The target was the Mce-associated membrane protein from Amycolatopsis.

Target sequence: MLSLTVLLTAAGVWCTVEAHSTSASAASSNHALTDQPATAEVTSAVSLTLNKIFSYTYDKTDVTENAAATLLRGHARDSYEKLFAQVRTMAPSQRLTLTSRVSATSVQYLTNDHAQLLVFLDQSATRGDSATPESAAAQLAVTAERIGGNWFVTDLAPR

Starting minibinder: SREERIERVRELRDRLQEYIEERFEEAEETGDDGAVSAAFLALQTELFRLAELELELEELEEED

Here is the predicted structure of the unmutated complex.
Amino acid sequence: MLSLTVLLTAAGVWCTVEAHSTSASAASSNHALTDQPATAEVTSAVSLTLNKIFSYTYDKTDVTENAAATLLRGHARDSYEKLFAQVRTMAPSQRLTLTSRVSATSVQYLTNDHAQLLVFLDQSATRGDSATPESAAAQLAVTAERIGGNWFVTDLAPR
Amino acid sequence: SREERIERVRELRDRLQEYIEERFEEAEETGDDGAVSAAFLALQTELFRLAELELELEELEEED
């Protein structure tokens, strides 16, 4: 008798927690609870950066390169330049377009001028003028640093 | 030694680039644009790793 009631109650709580954790997960780190404006600021800057640098069309890759030059610093900038050199060769020959959007973030560590995040991307790609995109999810470990009052991405690693 | 490391990094870079090219060739052989797009998405991690190897190679080859 009592076990059935407890199980139904626990299941209800578990489902509610899962629904809330998805929307609160990006701001649910211990640092988010103590400095929510700083968490929101770095999350917004990183999301904007990733949306821009991982979205391009094969015929306008210079737009994305220019954005990356202003948004990335340190190892991330150097590594991205090498990555994009490969993209410049492969994307025009394969006529590839990539669109990426951050779907979730998790701030793992946050100080006044340093942050580490796990970021989830929804990506879609097409070849040529195809109307039928292929889709995938990706995960990135991101390091960000605050320089001169602004957050920059300084390291990127696939997960 | 530094020269041995350069040679190993260069070999790894070449092997990874060949792997990536083979995956794209296999996708192209299907005749389906979707297969090429899917291969591109599946290879994002490998493209990142190739970029890291290129950067390491550049740093090792640049002296003083």
């Amino acid at each position: 008798m009592l076990s059935l009631t407890v199980l139904l109650t626990a299941a209800g709580v578990w489902c509610t927690v899962e629904a809330h954790s998805t929307s609160a997960s990006a701001a649910s780190s211990n640092h988010a609870l103590t400095d929510q404006p700083a968490t929101a600021e770095v999350t917004s800057a990183v999301s904007l950066t990733l949306n821009k640098i991982f979205s391009y069309t094969y015929d306008k890759t210079d737009v994305t390169e220019n954005a990356a030059a202003t948004l990335l610093r340190g190892h991330a900038r150097d590594s991205y330049e090498k990555l994009f050199a490969q993209v410049r060769t492969m994307a025009p020959s394969q006529r590839l377009t990539l669109t990426s959007r951050v779907s979730a973030t998790s701030v793992q560590y946050l100080t006044n001028d340093h942050a580490q995040l796990l970021v989830f991307l929804d990506q879609s790609a097409t070849r040529g003028d195809s109307a039928t995109p292929e889709s995938a999810a990706a995960q990135l470990a991101v390091t960000a640093e605050r320089i001169g009052g602004n957050w920059f991405v300084t390291d990127l690693a696939p997960r | 030694s530094r020269e041995e490391r350069i040679e190993r990094v260069r070999e790894l870079r070449d092997r990874l680039q060949e792997y990536i090219e083979e995956r794209f060739e296999e996708a192209e052989e299907t005749g389906d644009d979707g297969a090429v797009s899917a291969a591109f998405l599946a290879l994002q991690t490998e493209l990142f790793r190739l970029a890291e190897l290129e950067l390491e190679l550049e740093e090792l080859e640049e002296e003083d």

All structures and binding outcomes below were computed, not measured.

## Trial 1

Asp33Gln/Phe48Asp was predicted to bind far less avidly than the parent, the best design so far, which was kept unless a variant improved on it. No reliable pose emerged. Binder Asp33 had formed a salt bridge with target Arg127, and Phe48 had rested against target Leu83, Leu156 and Pro158. Losing the charge pair, placing a carboxylate against that hydrophobic patch, or both could have been responsible.

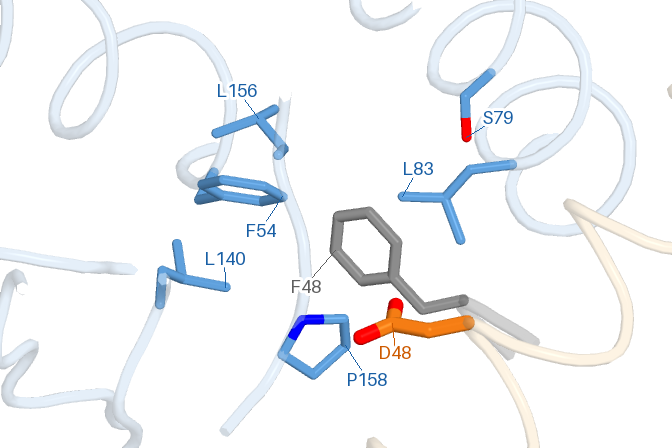
Phe48Asp laid onto the parent's pose near target Leu83, Leu156 and Pro158, with the old side chain gray, the new one orange and target residues blue. Dashes in these pictures mark polar contacts in a single prediction; the description keeps to bonds found in a majority of the models.

## Trial 2

With Ile20Val/Leu47Asn/Leu50Arg, the predicted grip neither tightened nor loosened. The shorter Val20 lost contact with target Met90, and Asn47, like the leucine before it, only grazed the target. Arg50 hydrogen-bonded to target Gln86 instead of packing against it, and binder Gln44 gained a hydrogen bond to target Gln123. Gains and losses may have cancelled.

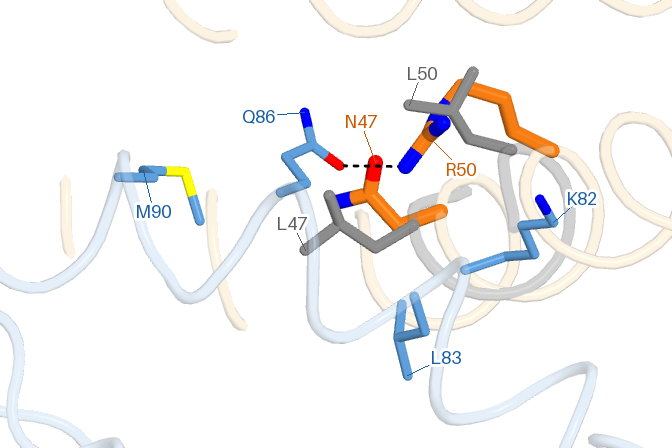
Leu50Arg and Leu47Asn with target Leu83, Gln86 and Met90.

## Trial 3

Leu47Tyr/Glu54Met/Leu55Phe appeared strongly unfavorable to predicted binding. Tyr47 packed against target Gln86 and Met90, Met54 stayed against target Lys82, and Phe55 traded Lys82 for target His75. Binder Phe48 exchanged target Leu156 for Leu140, while binder Thr45 and Glu52 lost their packing on target Pro158 and His75, respectively. The bulkier rings may have unseated the second helix.

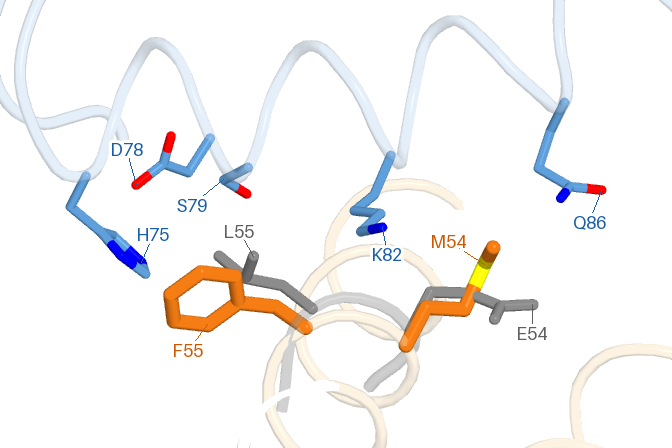
Leu55Phe and Glu54Met with target His75, Asp78 and Lys82.

## Trial 4

Asp33Ala/Leu41Gln was expected to bind much less avidly than the parent. Ala33 gave up the salt bridge to target Arg127. Binder Leu41 had lain across the target strands at Ser124, Ala125 and Glu134 to Ala136. Gln41 made backbone hydrogen bonds there, but binder Ser37 lost its own to Arg127. The new polar contacts apparently could not offset the losses.

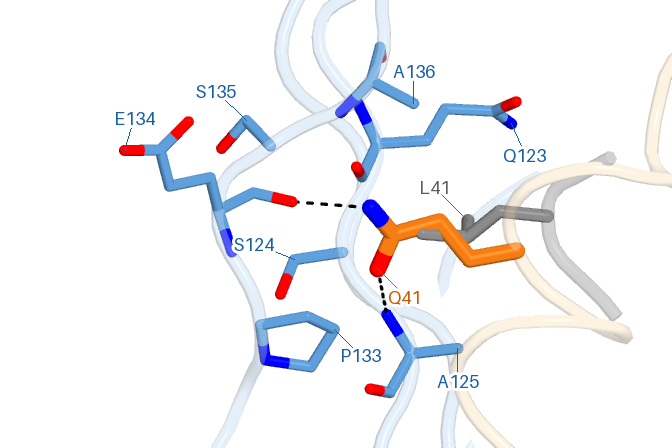
Leu41Gln with target Gln123, Ala125 and Glu134.

## Trial 5

The modelled grip of Gly34His/Leu41Trp loosened sharply, and no dependable pose was found. Binder Gly34 had only brushed target Glu134, whereas Leu41 had fitted closely against the strands. Tryptophan was plausibly too large for that space, although it was not tested alone.

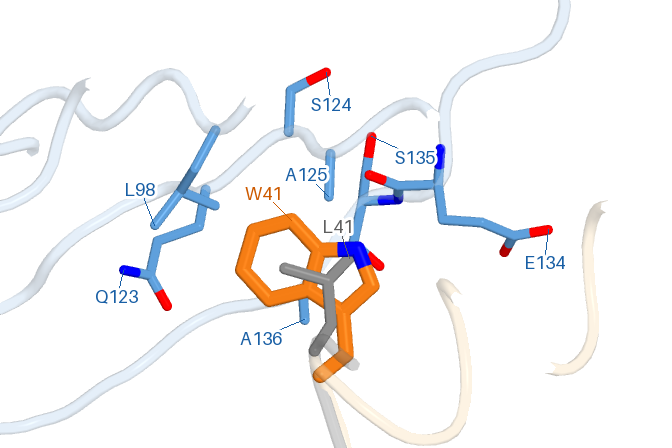
Leu41Trp with target Ser124, Ala125 and Ala136.

## Trial 6

Asp33Leu/Leu50Gln was computed to be highly unfavorable to binding. Gln50 still packed against target Gln86 and Leu33 against target Arg127, but the salt bridge was gone. All three neutral replacements of Asp33 had occurred in much poorer variants, suggesting that its charge mattered, though each came with another mutation.

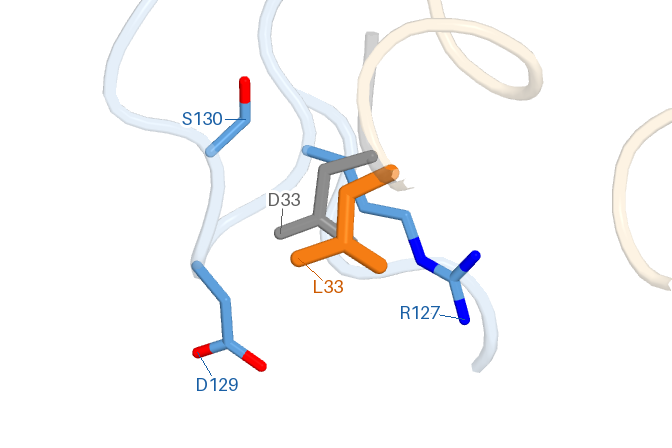
Asp33Leu with target Arg127 and Ser130.

## Trial 7

Phe40Leu/Leu41Tyr/Leu55Glu was predicted to bind far less avidly than the parent and could not be placed with confidence. Binder Phe40 had nestled against target Tyr56, Leu96 and Leu98, a patch that leucine might fill less well. Tyr41 again brought a ring to the strands, and Glu55 put a negative charge where leucine had touched target Asp78. Any of these could have contributed.

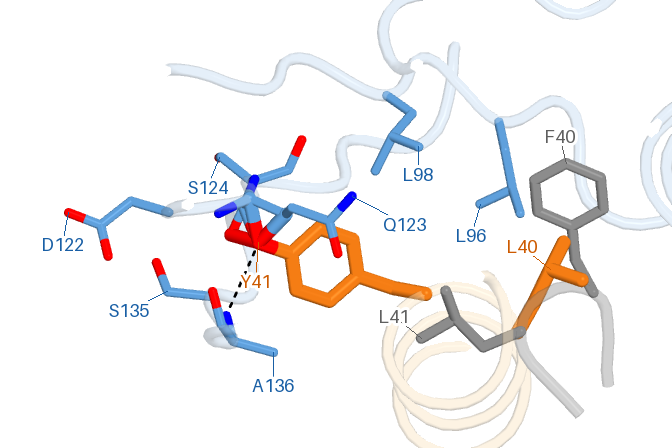
Leu41Tyr and Phe40Leu with target Leu96, Leu98, Ser124 and Ala136.

## Trial 8

With Val36Thr/Glu52Ala/Leu55Glu, the predicted grip weakened greatly, again without a reliable pose. Binder Val36 had packed against target Arg127, and Glu52 had hydrogen-bonded to target His75 and Ser79. Alanine cannot make those side-chain bonds, and Glu55 may have been repelled by target Asp78.

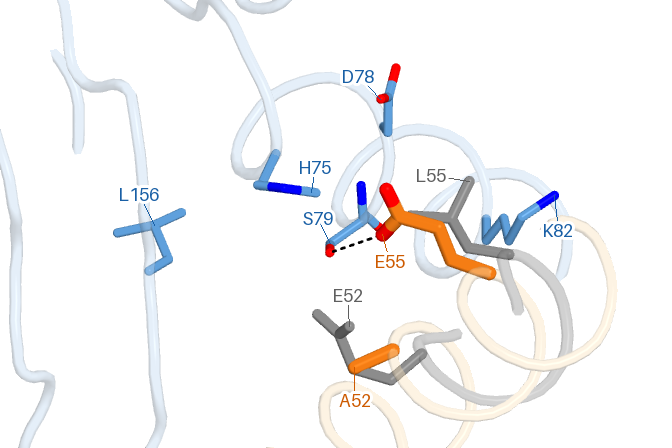
Leu55Glu and Glu52Ala with target His75, Asp78 and Ser79.

## Trial 9

Phe24Ile/Val36Glu/Glu54Asp seemed unfavorable to binding in the model. Glu36 added a salt bridge to target Arg127, and Asp54 remained against target Lys82. Ile24, however, scarcely reached target Met90, on which the phenylalanine had packed. That loss may have outweighed the extra charge pair.

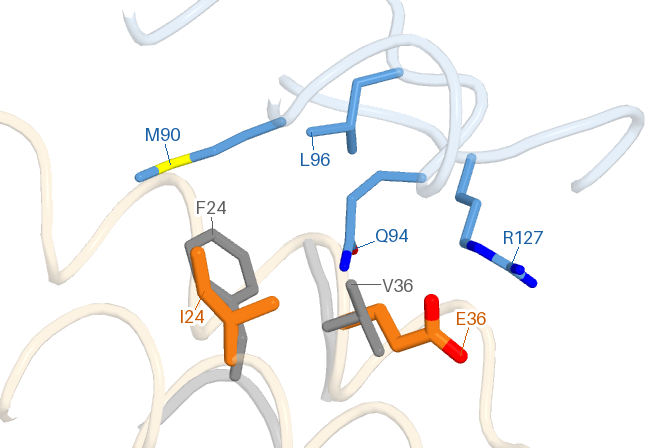
Val36Glu and Phe24Ile with target Met90, Gln94 and Arg127.

## Trial 10

Glu28Asp/Glu58Asp was expected to bind about as well as the parent. Asp28 exchanged a hydrogen bond to target Gln94 for a salt bridge to target Arg127. Asp58 kept the salt bridge to target Lys82, although binder Leu55 lost contact with that lysine. Shorter acids apparently sufficed at both positions.

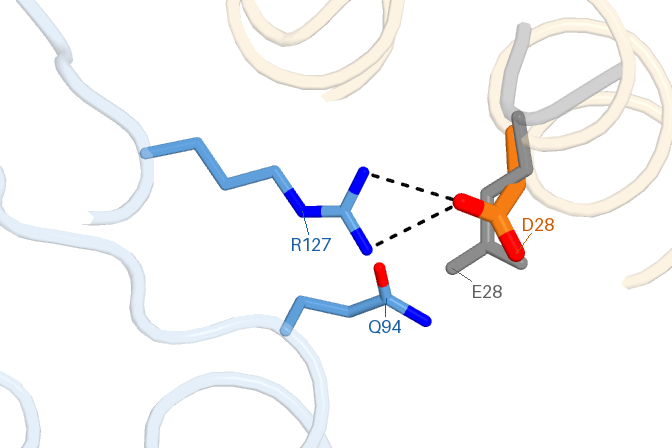
Glu28Asp with target Gln94 and Arg127.

## Trial 11

The computed grip of Phe40Tyr/Glu58Ile loosened. Tyr40 kept the ring's packing, reached target Met90 and hydrogen-bonded to target Tyr56. Ile58 touched target Lys82 but could not pair with its charge, which made it the likelier source of the decline.

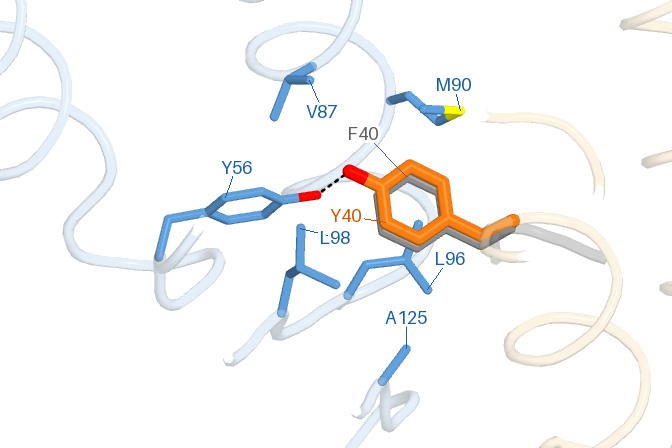
Phe40Tyr with target Tyr56, Met90, Leu96 and Leu98.

## Trial 12

Leu47Met/Leu50Val was predicted to favor binding, and the variant became the parent. Where Leu47 had only skimmed the target helix, Met47 packed against its Gln86 and Met90 and made a backbone hydrogen bond to Gln86. Val50 preserved the leucine's contact with Gln86. The flexible, unbranched methionine may have fitted this surface better, though neither mutation was tested separately.

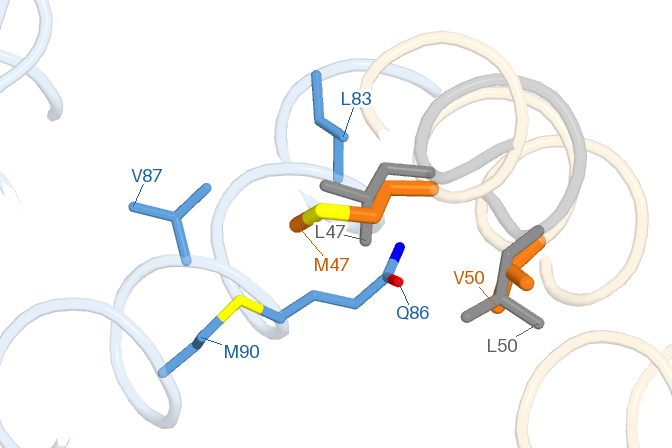
Leu47Met and Leu50Val with target Leu83, Gln86 and Met90, the old binder laid onto the new pose.

## Trial 13

Glu28Asn/Gly34His/Glu46Leu was expected to bind about as avidly as the new parent. Binder Glu28, which in this parent engaged both target Gln94 and Arg127, gave way to an asparagine that hydrogen-bonded to both without a salt bridge. His34 added hydrogen bonds to target Glu134 and the Thr132 backbone, while position 46 stayed off the interface. Tolerance of His34 here pointed toward Trp41 as the liability in trial 5.

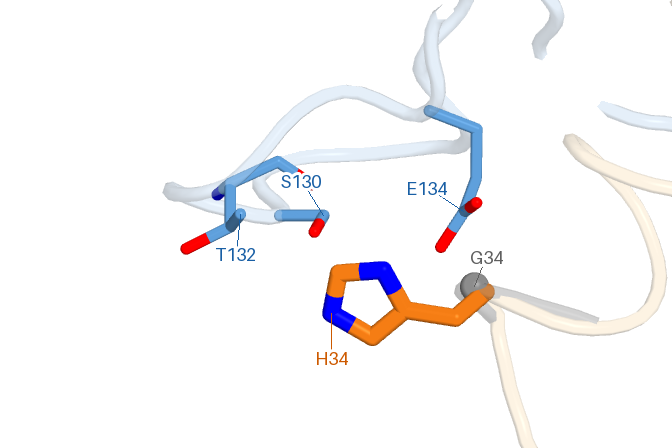
Gly34His with target Thr132 and Glu134.

## Trial 14

Ser37Ala/Phe40Tyr/Arg49Glu left the modelled grip essentially unchanged. Ala37 kept its packing on target Ala125, Thr126 and Glu134 but lost the serine's hydrogen bond to the target Arg127 backbone. Tyr40 again bonded to target Tyr56, and binder Gln44 to target Gln123. Position 49 made no lasting contact before or after.

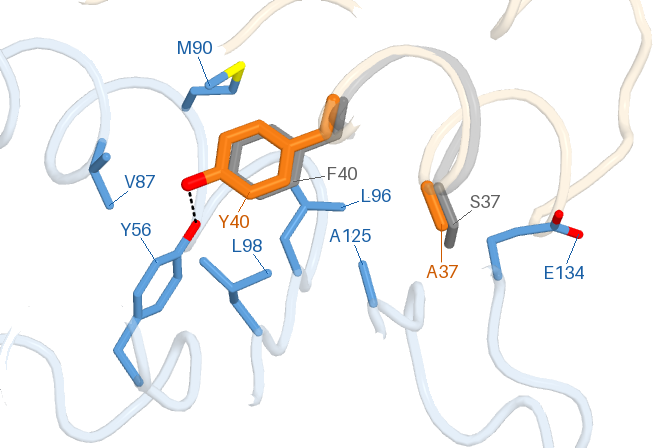
Phe40Tyr and Ser37Ala with target Tyr56, Leu96, Ala125 and Glu134.

## Trial 15

Phe24Met/Phe40Tyr/Leu55Val appeared favorable to predicted binding and was carried forward as the parent. Met24 maintained the packing on target Met90, and binder Glu28 gained packing on target Gln94. Tyr40 bonded to target Tyr56 but left Leu98, while the smaller Val55 kept target Asp78 and released Ser79. Tyr40 had now appeared in poorer, unchanged and improved variants, so it could not be credited alone.

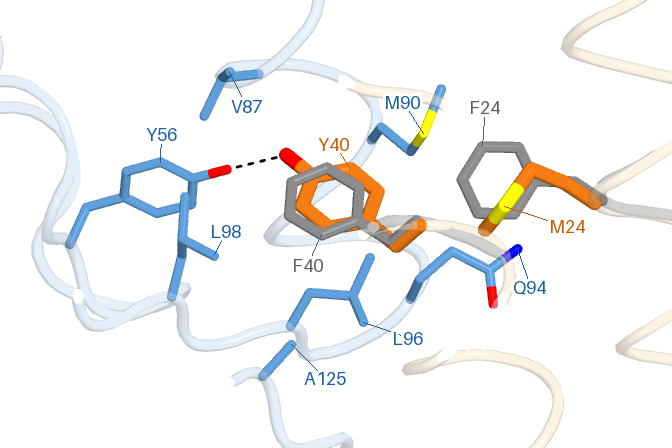
Phe40Tyr and Phe24Met with target Tyr56, Met90, Gln94 and Leu96.

## Trial 16

Arg10Glu/Glu29Ala/Ser37Ala was predicted to bind about as well as this parent. Binder positions 10 and 29 had no persistent target contact, and binder Glu58 gained packing on target Lys82. Ala37 again kept the packing without the hydrogen bond, suggesting that a small side chain mattered more than a hydroxyl.

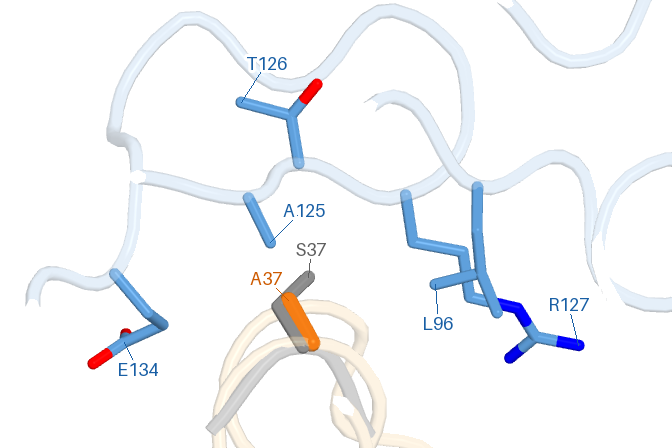
Ser37Ala with target Ala125, Thr126, Arg127 and Glu134.

## Trial 17

With Glu18Arg/Arg49Glu, the computed grip was neither tighter nor looser. Neither position touched the target consistently in either form, which probably explained why both charges could be reversed.

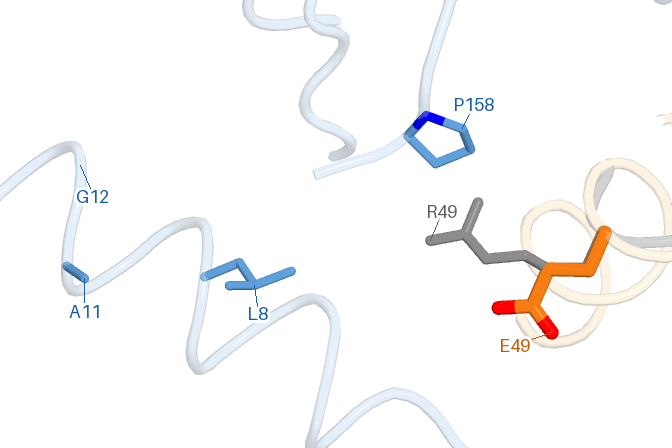
Arg49Glu with target Leu8, Ala11 and Pro158.

## Trial 18

Arg8Ile/Ser37Ala/Arg49Glu seemed inconsequential for predicted binding. Binder positions 8 and 49 stayed clear of the interface, and Ala37 once more packed against the target strands without bonding to the Arg127 backbone.

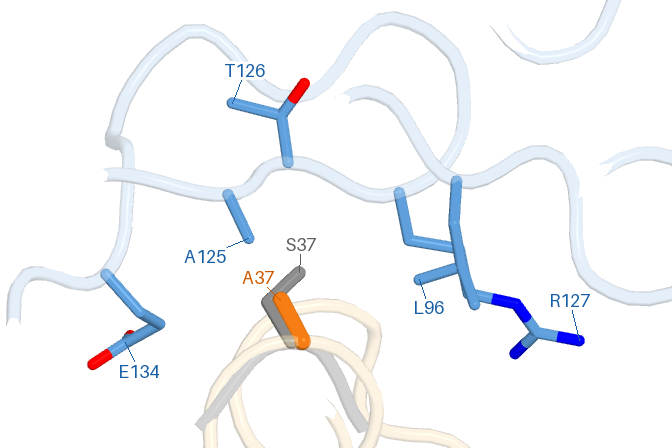
Ser37Ala with target Ala125, Thr126 and Arg127.

## Final design and target preferences

The best design came from trial 15 and carried Phe24Met/Phe40Tyr/Leu47Met/Leu50Val/Leu55Val. It had a confidently modelled interface and was predicted to bind far better than the starting design.

Final sequence: SREERIERVRELRDRLQEYIEERMEEAEETGDDGAVSAAYLALQTEMFRVAELEVELEELEEED

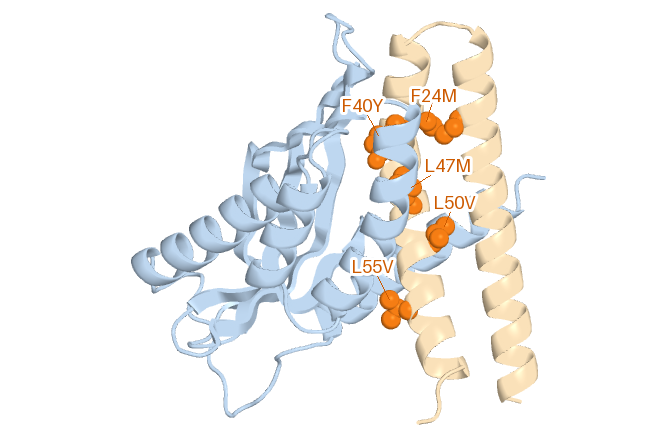
The final complex, with the target pale blue, the binder pale orange and side chains that differ from the start as orange spheres.

Although mutations were always tested in groups, the predictions favored a largely hydrophobic face on the binder's second helix. This comprised an aromatic residue at 40 near target Tyr56 and Leu96, a small residue at 37 and leucine at 41 against the strands, and phenylalanine at 48 against target Leu83, Leu156 and Pro158. The improved designs had methionine at 47 and valine at 50 beside target Gln86. The best also had valine at 55 and, on the first helix, methionine at 24 against target Met90.

Around this core, the predictions favored acids: binder Asp33 for target Arg127, Glu52 for target His75 and Ser79, and glutamate or aspartate at 58 for target Lys82. They argued against removing those charges, placing a polar or aromatic side chain at 41, introducing an acid at 48 or 55, or adding rings at 47 and 55 together. Extra polar contacts did not reliably improve predicted binding, and changes away from the interface made little difference.